# Mutating a helical minibinder against a Hymenobacter T9SS sorting domain

This site asks a binder to cover greasy side chains while also satisfying the polar groups among them. Prolines, a leucine, an isoleucine and a tyrosine share its strands and loops with a histidine, an arginine and a glutamate. The target is a T9SS type A sorting domain-containing protein from Hymenobacter, possibly just one domain of it, and the binder has 71 residues in three helices. All structures and binding effects here come from computation, and none is measured.

Target sequence: MAISVVLTGPAAHAQEPPPLAEVSVYPNPAHIRATVQVPAVAGATRATITLTDAQGTVVFEQPVSLTEAGGTAEVPLLGRTPGLYRVQVQAGDQRVARPLKVE

Starting binder: SSSENLAAYLSRLSNAEFTEARFKKLARIIRDDARNNLRQPGLSEAQKRKFRAEFRENMTILREAYRRAQQ

In silico complex, binder last:
Amino acid sequence: MAISVVLTGPAAHAQEPPPLAEVSVYPNPAHIRATVQVPAVAGATRATITLTDAQGTVVFEQPVSLTEAGGTAEVPLLGRTPGLYRVQVQAGDQRVARPLKVE
Amino acid sequence: SSSENLAAYLSRLSNAEFTEARFKKLARIIRDDARNNLRQPGLSEAQKRKFRAEFRENMTILREAYRRAQQ
Repeated sequence: MAISVVLTGPAAHAQEPPPLAEVSVYPNPAHIRATVQVPAVAGATRATITLTDAQGTVVFEQPVSLTEAGGTAEVPLLGRTPGLYRVQVQAGDQRVARPLKVE
Repeated sequence: SSSENLAAYLSRLSNAEFTEARFKKLARIIRDDARNNLRQPGLSEAQKRKFRAEFRENMTILREAYRRAQQ
């Protein structure tokens, strides 16, 4: 009987690439709201979502709780001037930005 | 969800802010959102039904909020 090779578990735990590279924002373009999916970030239990308009003004800011599964936030868009916005996500020492077209 | 976001936005409008012009603008936005969603390629019939139901729900929420504001 071949005993399975057990290099199990602990030594195989992933050490990850820059996790905020996997942030996604959808739909894009958006009309009513956008969803921001934030991946897990080692050592971070919160992320900060900001929405910046075309003039560089922050018009929305919200914390989101992060677990080992990451986190999700909704960005409200009703009442905002249509145009190109930026969604910024900061968690720990990492920060990314994604374009968001509001129609 | 879009209906939760719509309801939250409407709760912040005063009766004076909820003009007929505002109602028409919001109705157009709701229709445009639904059209945008339904134009996606590859939707299943269940996904189409969900987007149409969402449209109807949003319009119901909007109409009821506007009617209450007229009282």

Each round mutates the best design so far and is compared with it. Mutations always refer to the binder.

## Round 1: L6R and D32R

L6, in helix 1, rests on target L78, and D32, in helix 2, lies against target H31. With L6R and D32R, predicted binding comes out far weaker than for the starting design. No reliable binding mode emerges. Charge beside a leucine or charge reversal beside a histidine could each be responsible.

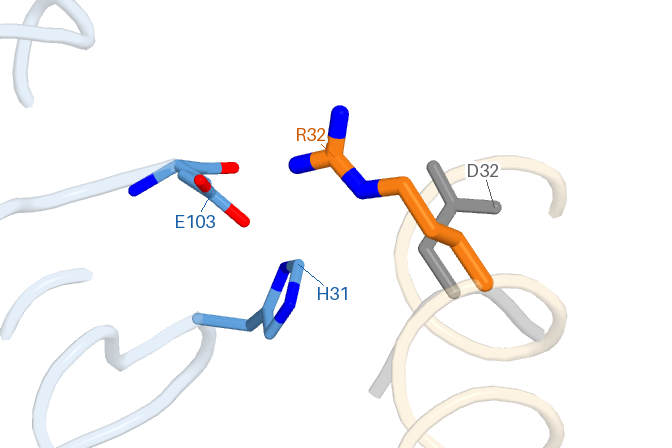
D32R overlaid on the earlier pose near target H31 and E103, with the old side chain gray, the new one orange and target residues blue. In every panel, a dashed line is a polar contact in that particular model; the description keeps to bonds found in a majority of the models.

## Round 2: L6M and Y9E

L6 shares target L78 with Y9, which also covers target G79. The L6M/Y9E variant's affinity is estimated to be much lower than the starting design's. Its placement is uncertain. Methionine stays hydrophobic, so trading a ring for a carboxylate is the likelier cause, though the two are not separated.

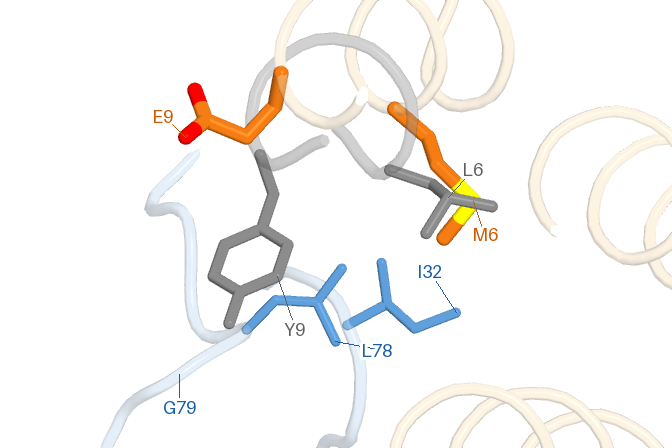
Y9E and L6M on the earlier pose, with target I32, L78 and G79.

## Round 3: S1A and D33S

S1 makes a backbone hydrogen bond to target E74, while D33 in helix 2 contacts target H31 and I32. Adding S1A and D33S should make binding much weaker. The model finds no convincing complex. Alanine keeps the backbone group, which casts more suspicion on shortening D33.

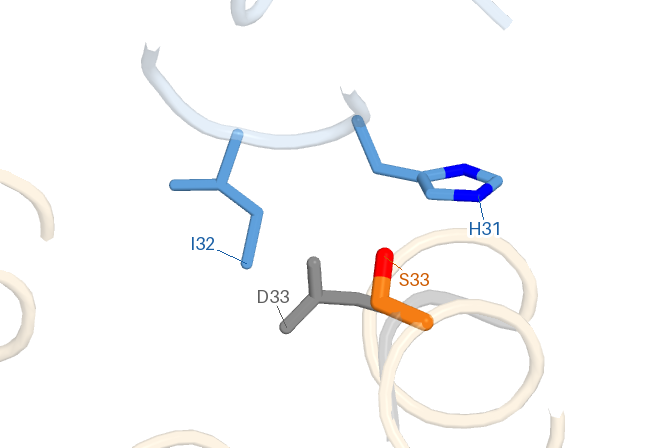
D33S on the earlier pose, beside target H31 and I32.

## Round 4: S2W

S2, at the start of helix 1, sits against target I32. S2W is a heavy loser for predicted binding. It has no dependable pose, perhaps because an indole cannot fit where serine does.

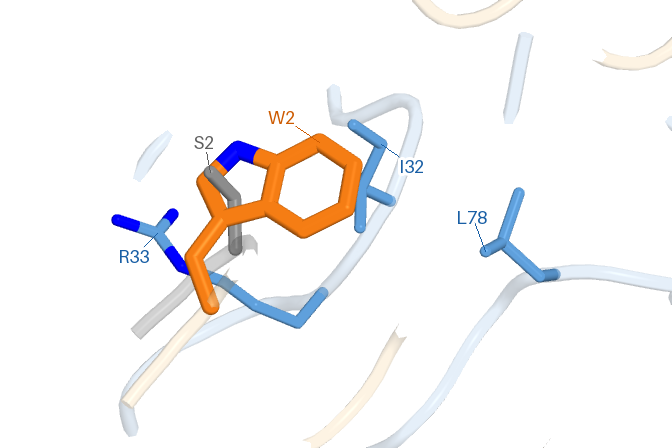
S2W on the earlier pose, with target I32, R33 and L78.

## Round 5: S2Q

The same serine on target I32 now becomes glutamine. With S2Q, computed binding comes out far weaker than for the starting design. The docking is again unresolved. Since both a polar and an aromatic replacement fail, size is a plausible common cause.

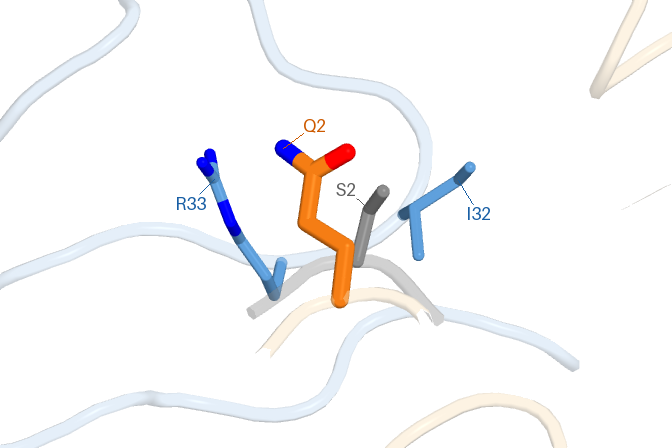
S2Q on the earlier pose, next to target I32 and R33.

## Round 6: Y9F and D32E

Y9 covers target L78 and G79, and D32 touches target H31. The Y9F/D32E variant's affinity is estimated to be far below the starting design's. Although both mutations are conservative, no trustworthy pose results. Either the lost hydroxyl or the longer acid may matter.

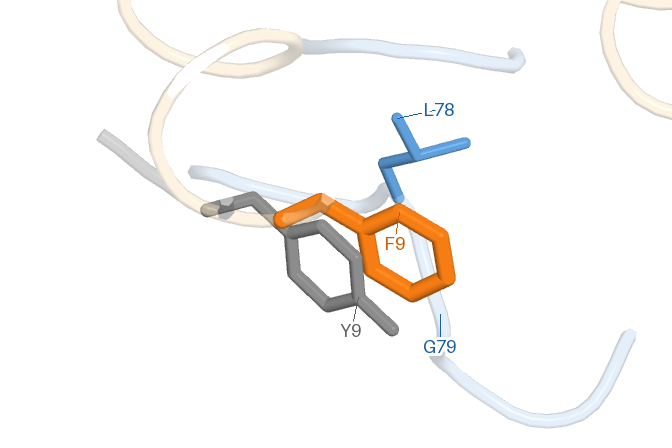
Y9F with target L78 and G79.

## Round 7: D32H and D33T

These neighboring aspartates both meet target H31, and D33 also reaches target I32. Adding D32H and D33T should weaken binding greatly. The binder is not placed with confidence. Both carboxylates are gone, which may leave the histidine without a suitable partner.

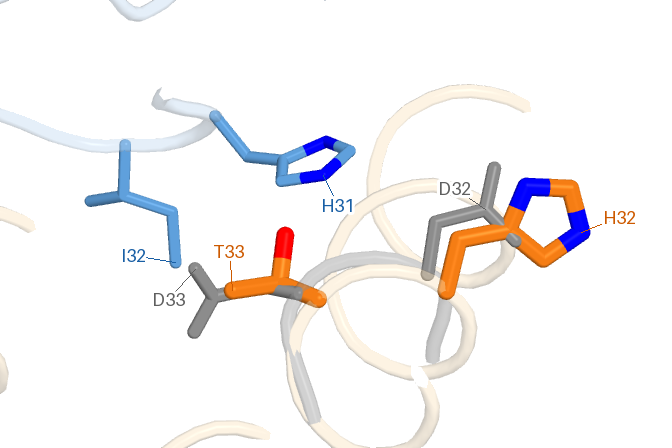
D33T and D32H on the earlier pose, facing target H31 and I32.

## Round 8: S2P and D33E

S2 and D33 both touch target I32, with D33 also against target H31. S2P with D33E counts as a large loss for predicted binding. The arrangement is uncertain. Proline removes a hydroxyl and a backbone NH, and glutamate moves the charge outward, so either could disturb the fit.

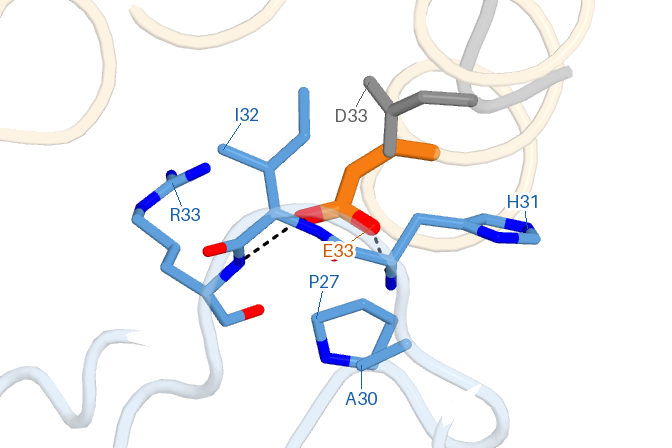
D33E with target P27, A30, H31, I32 and R33.

## Round 9: K50Q and F51Y

K50 and F51 lie in helix 3, and neither has a steady contact with the target. With K50Q and F51Y, predicted binding comes out stronger than for the starting design, and both are carried forward.

Y51 only grazes target Y26, and Q50 makes no lasting contact. Elsewhere, binder S2 gains target R33, N5 gains target P76 and N37 gains target P27. Binder L6 eases off target L78, while D33 and N36 lose their packing on target H31. The benefit may come from this reseating of the binder, but neither mutation can be credited alone.

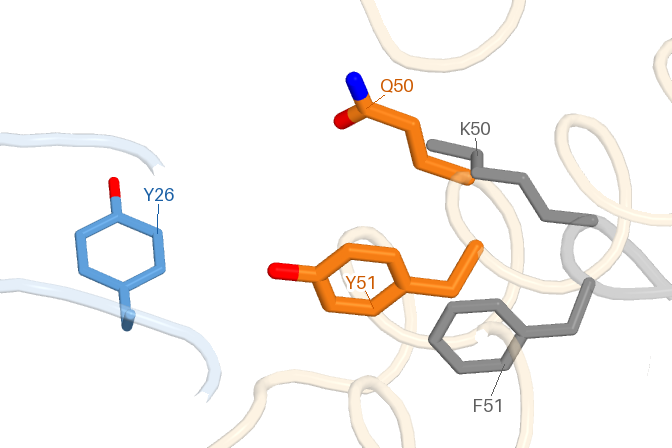
F51Y and K50Q, with target Y26.

## Round 10: Y9E and D33S

Y9 still covers target L78 and G79, and D33 lies on target I32. The Y9E/D33S variant's affinity is estimated to be much lower than that of the best design so far. No credible complex forms in the model. Both mutations featured in earlier losses, and both plausibly strip packing from the target's loops.

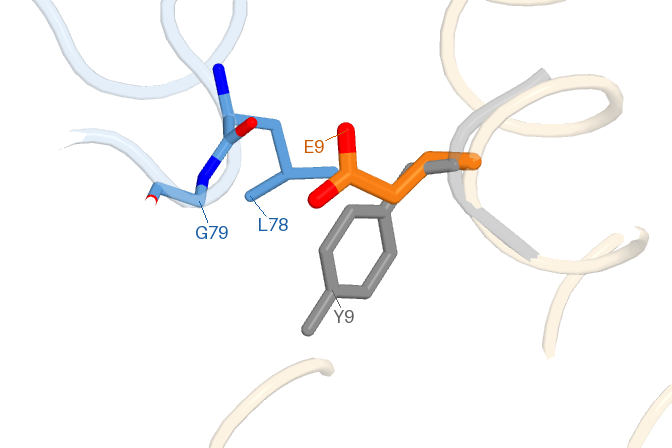
Y9E on the earlier pose, by target L78 and G79.

## Round 11: L6P

L6 now only brushes target I32 and L78. Adding L6P should make binding far weaker. The pose becomes unreliable. With so little direct contact to lose, the likely cause is proline distorting helix 1.

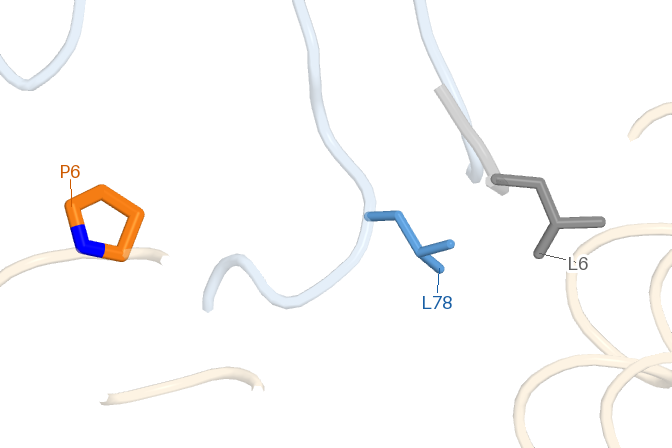
L6P on the earlier pose, near target L78.

## Round 12: N5S and I29L

N5 in helix 1 lies on target R33 and P76 and hydrogen-bonds to target E74. I29 in helix 2 touches target H31, I32 and L78. N5S with I29L is a major loser for predicted binding.

S5 barely reaches target I32, R33 and P76 and lacks the hydrogen bond, while L29 keeps only target H31. Binder D33 moves from target I32 to P27 and A30, and binder I30 picks up target I32. Serine seems too short, and leucine's different branching may shift helix 2.

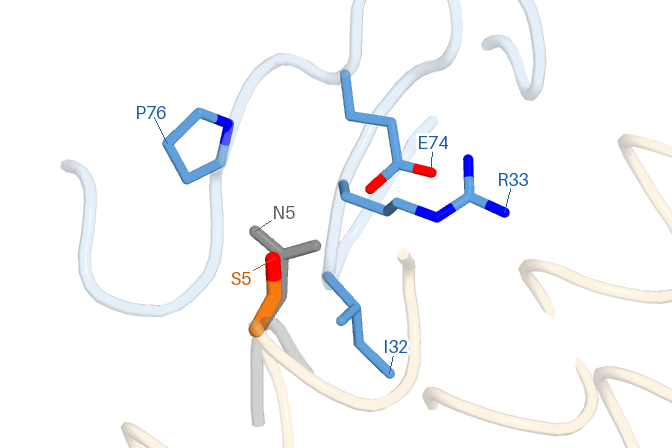
N5S among target I32, R33, E74 and P76.

## Round 13: Y9S

Y9, lying over target L78 and G79, is now mutated alone. With Y9S, computed binding comes out far weaker than for the best design so far. No firm pose remains. Serine offers a hydroxyl but no ring, which suggests that this patch needs a broad side chain to cover it.

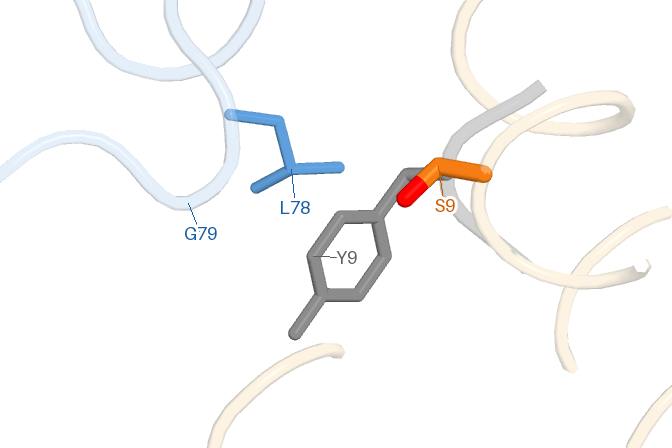
Y9S on the earlier pose, with target L78 and G79.

## Round 14: Y51G

Y51 makes only glancing contact with target Y26. The Y51G variant's affinity is estimated to be far lower than that of the best design so far. Its docking is undefined. So light a contact hardly explains the loss, but glycine may destabilize helix 3 and leave a hole in the binder's own packing.

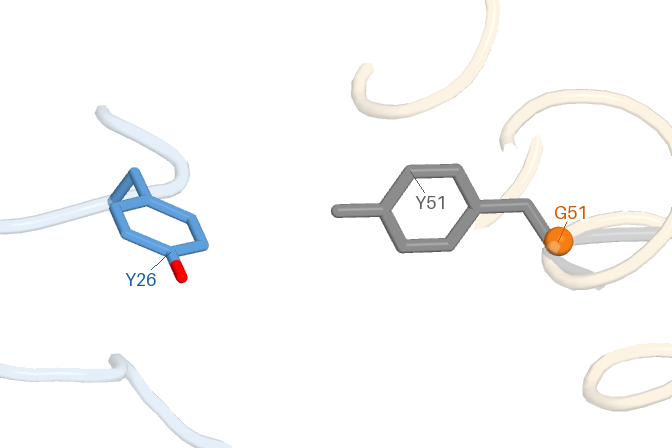
Y51G on the earlier pose, near target Y26.

## Round 15: N5Y and T19S

N5 contacts target R33 and P76 and hydrogen-bonds to target E74, whereas T19 sits in a loop with no steady target contact. Adding N5Y and T19S should make binding tighter, and both are kept.

Y5 retains that hydrogen bond and packs against all three target residues. Binder D33 regains target H31, while S1 loses its bond to target E74. Tyrosine plausibly suits the site by pairing a flat packing surface with a hydrogen-bond donor. S19 stays off the interface, though its contribution is not isolated.

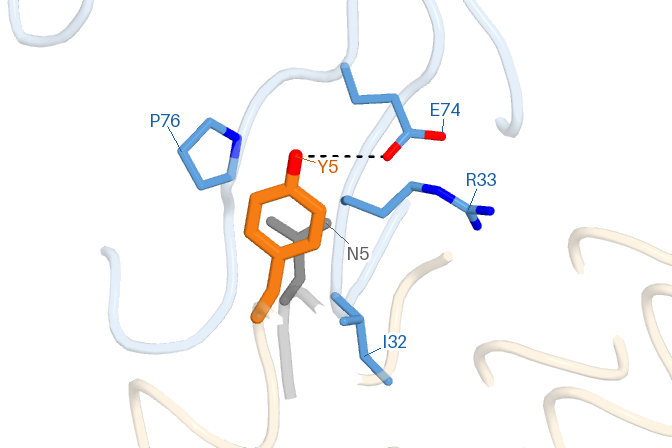
N5Y with target I32, R33, E74 and P76.

## Round 16: I29A and D33E

I29 touches target H31 and L78. D33 contacts target H31 and I32 and hydrogen-bonds to the latter's backbone. I29A with D33E is a large setback for predicted binding.

A29 loses target L78, while E33 adds target P27 and bonds to the backbone of target H31, I32 and R33. Binder Y5 shifts toward target I32 and L78, giving up target R33 and its bond to target E74, and binder S2 leaves target I32. The new hydrogen bonds apparently cannot pay for displacing helix 1.

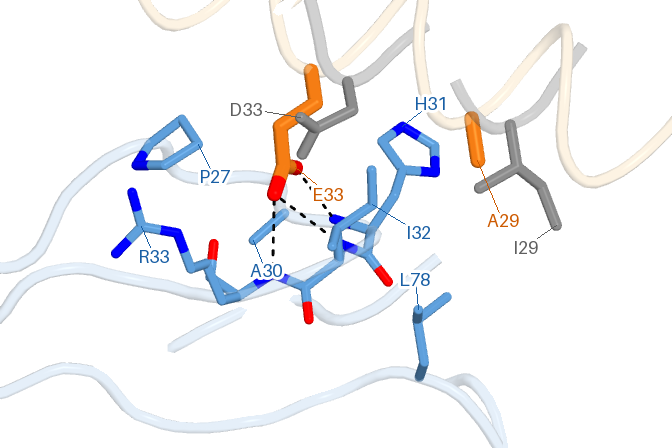
D33E and I29A with target P27, A30, H31, I32, R33 and L78.

## Round 17: L6V and R12L

In this design L6 rests on target L78, and R12, further along helix 1, has no steady target contact. With L6V and R12L, modelled binding comes out much weaker than for the best design so far. The complex is poorly determined. Valine is shorter and less favorable in helices, though losing the arginine's charge may also matter.

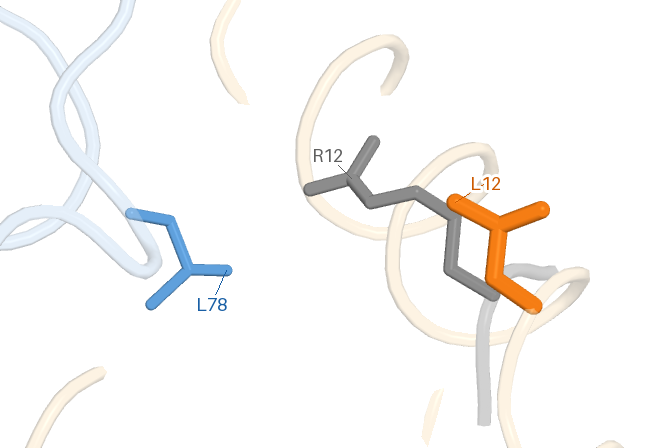
R12L on the earlier pose, with target L78.

## Round 18: N36S

N36 in helix 2 lies on target P27 and hydrogen-bonds to target H31 and the backbone of target P29. The N36S variant's affinity is estimated to be higher than that of the best design so far, so the mutation stays.

S36 keeps target P27 and the backbone bond but drops the bond to target H31, which binder I29 also stops touching. These contacts do not explain the gain. A smaller side chain may simply let the helix settle against the loop with less strain.

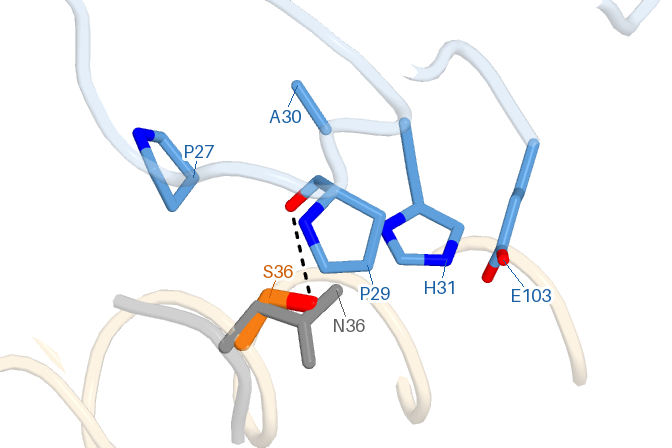
N36S with target P27, P29, A30, H31 and E103.

## Round 19: Y5W and I29L

Y5 spans target R33, E74 and P76, hydrogen-bonding to the glutamate, and I29 rests on target L78. Adding Y5W and I29L should make binding far weaker.

W5 keeps only target P76, and L29 trades target L78 for H31. Binder D33 gains target P27 and bonds to target H31, but binder S2, Y9 and S36 lose target I32, G79 and P27, respectively. Tryptophan lacks the hydroxyl, and leucine again misses target L78, so both may contribute.

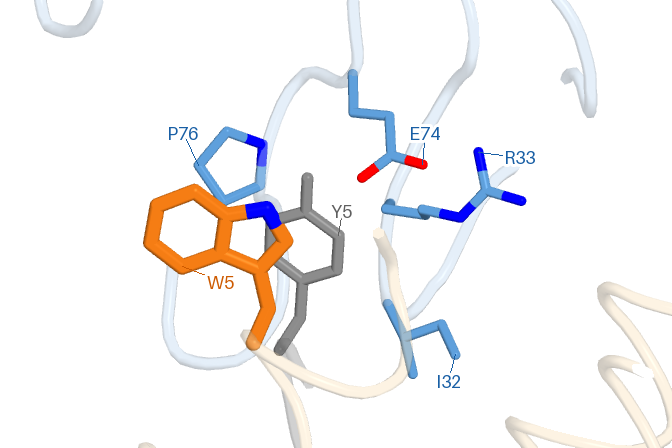
Y5W with target I32, R33, E74 and P76.

## The resulting design

The best design overall comes from round 18 and carries N5Y, T19S, N36S, K50Q and F51Y. Its interface is confidently modelled, and it is predicted to bind far better than the starting design.

Final binder: SSSEYLAAYLSRLSNAEFSEARFKKLARIIRDDARSNLRQPGLSEAQKRQYRAEFRENMTILREAYRRAQQ

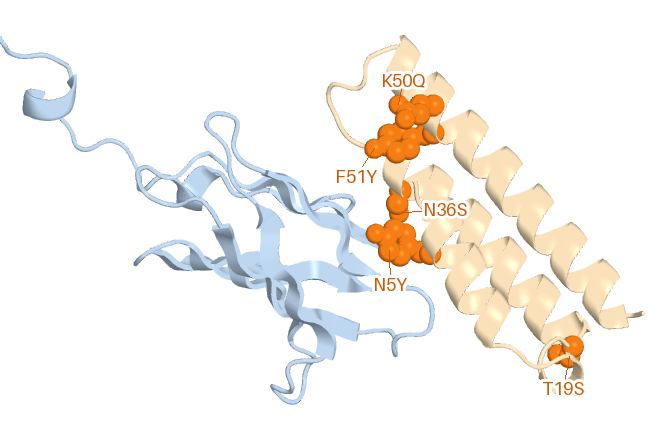
The whole final complex, with the target pale blue, the binder pale orange and the side chains that differ from the start as orange spheres.

## What this target wants

In helix 1, the predictions favor a small serine at position 2 against target I32 and R33. They favor tyrosine at 5, bridging target R33, E74 and P76, and tyrosine at 9, covering target L78 and G79.

In helix 2, they favor isoleucine at 29 for reaching target L78 and aspartates at 32 and 33 along the target's H31 loop, although these positions are only ever mutated in pairs. Serine at 36 is enough to bond to the backbone of target P29. Binder N37 on target P27, binder Q40 on target Y26 and a salt bridge from binder E54 to target R33 complete the interface, all untested by mutation.

The predictions argue against bulk at position 2, loss of the ring at 9, proline at 6 and glycine at 51. Extra hydrogen bonds are no guarantee of improvement, particularly when they come with the loss of helix 1's contacts.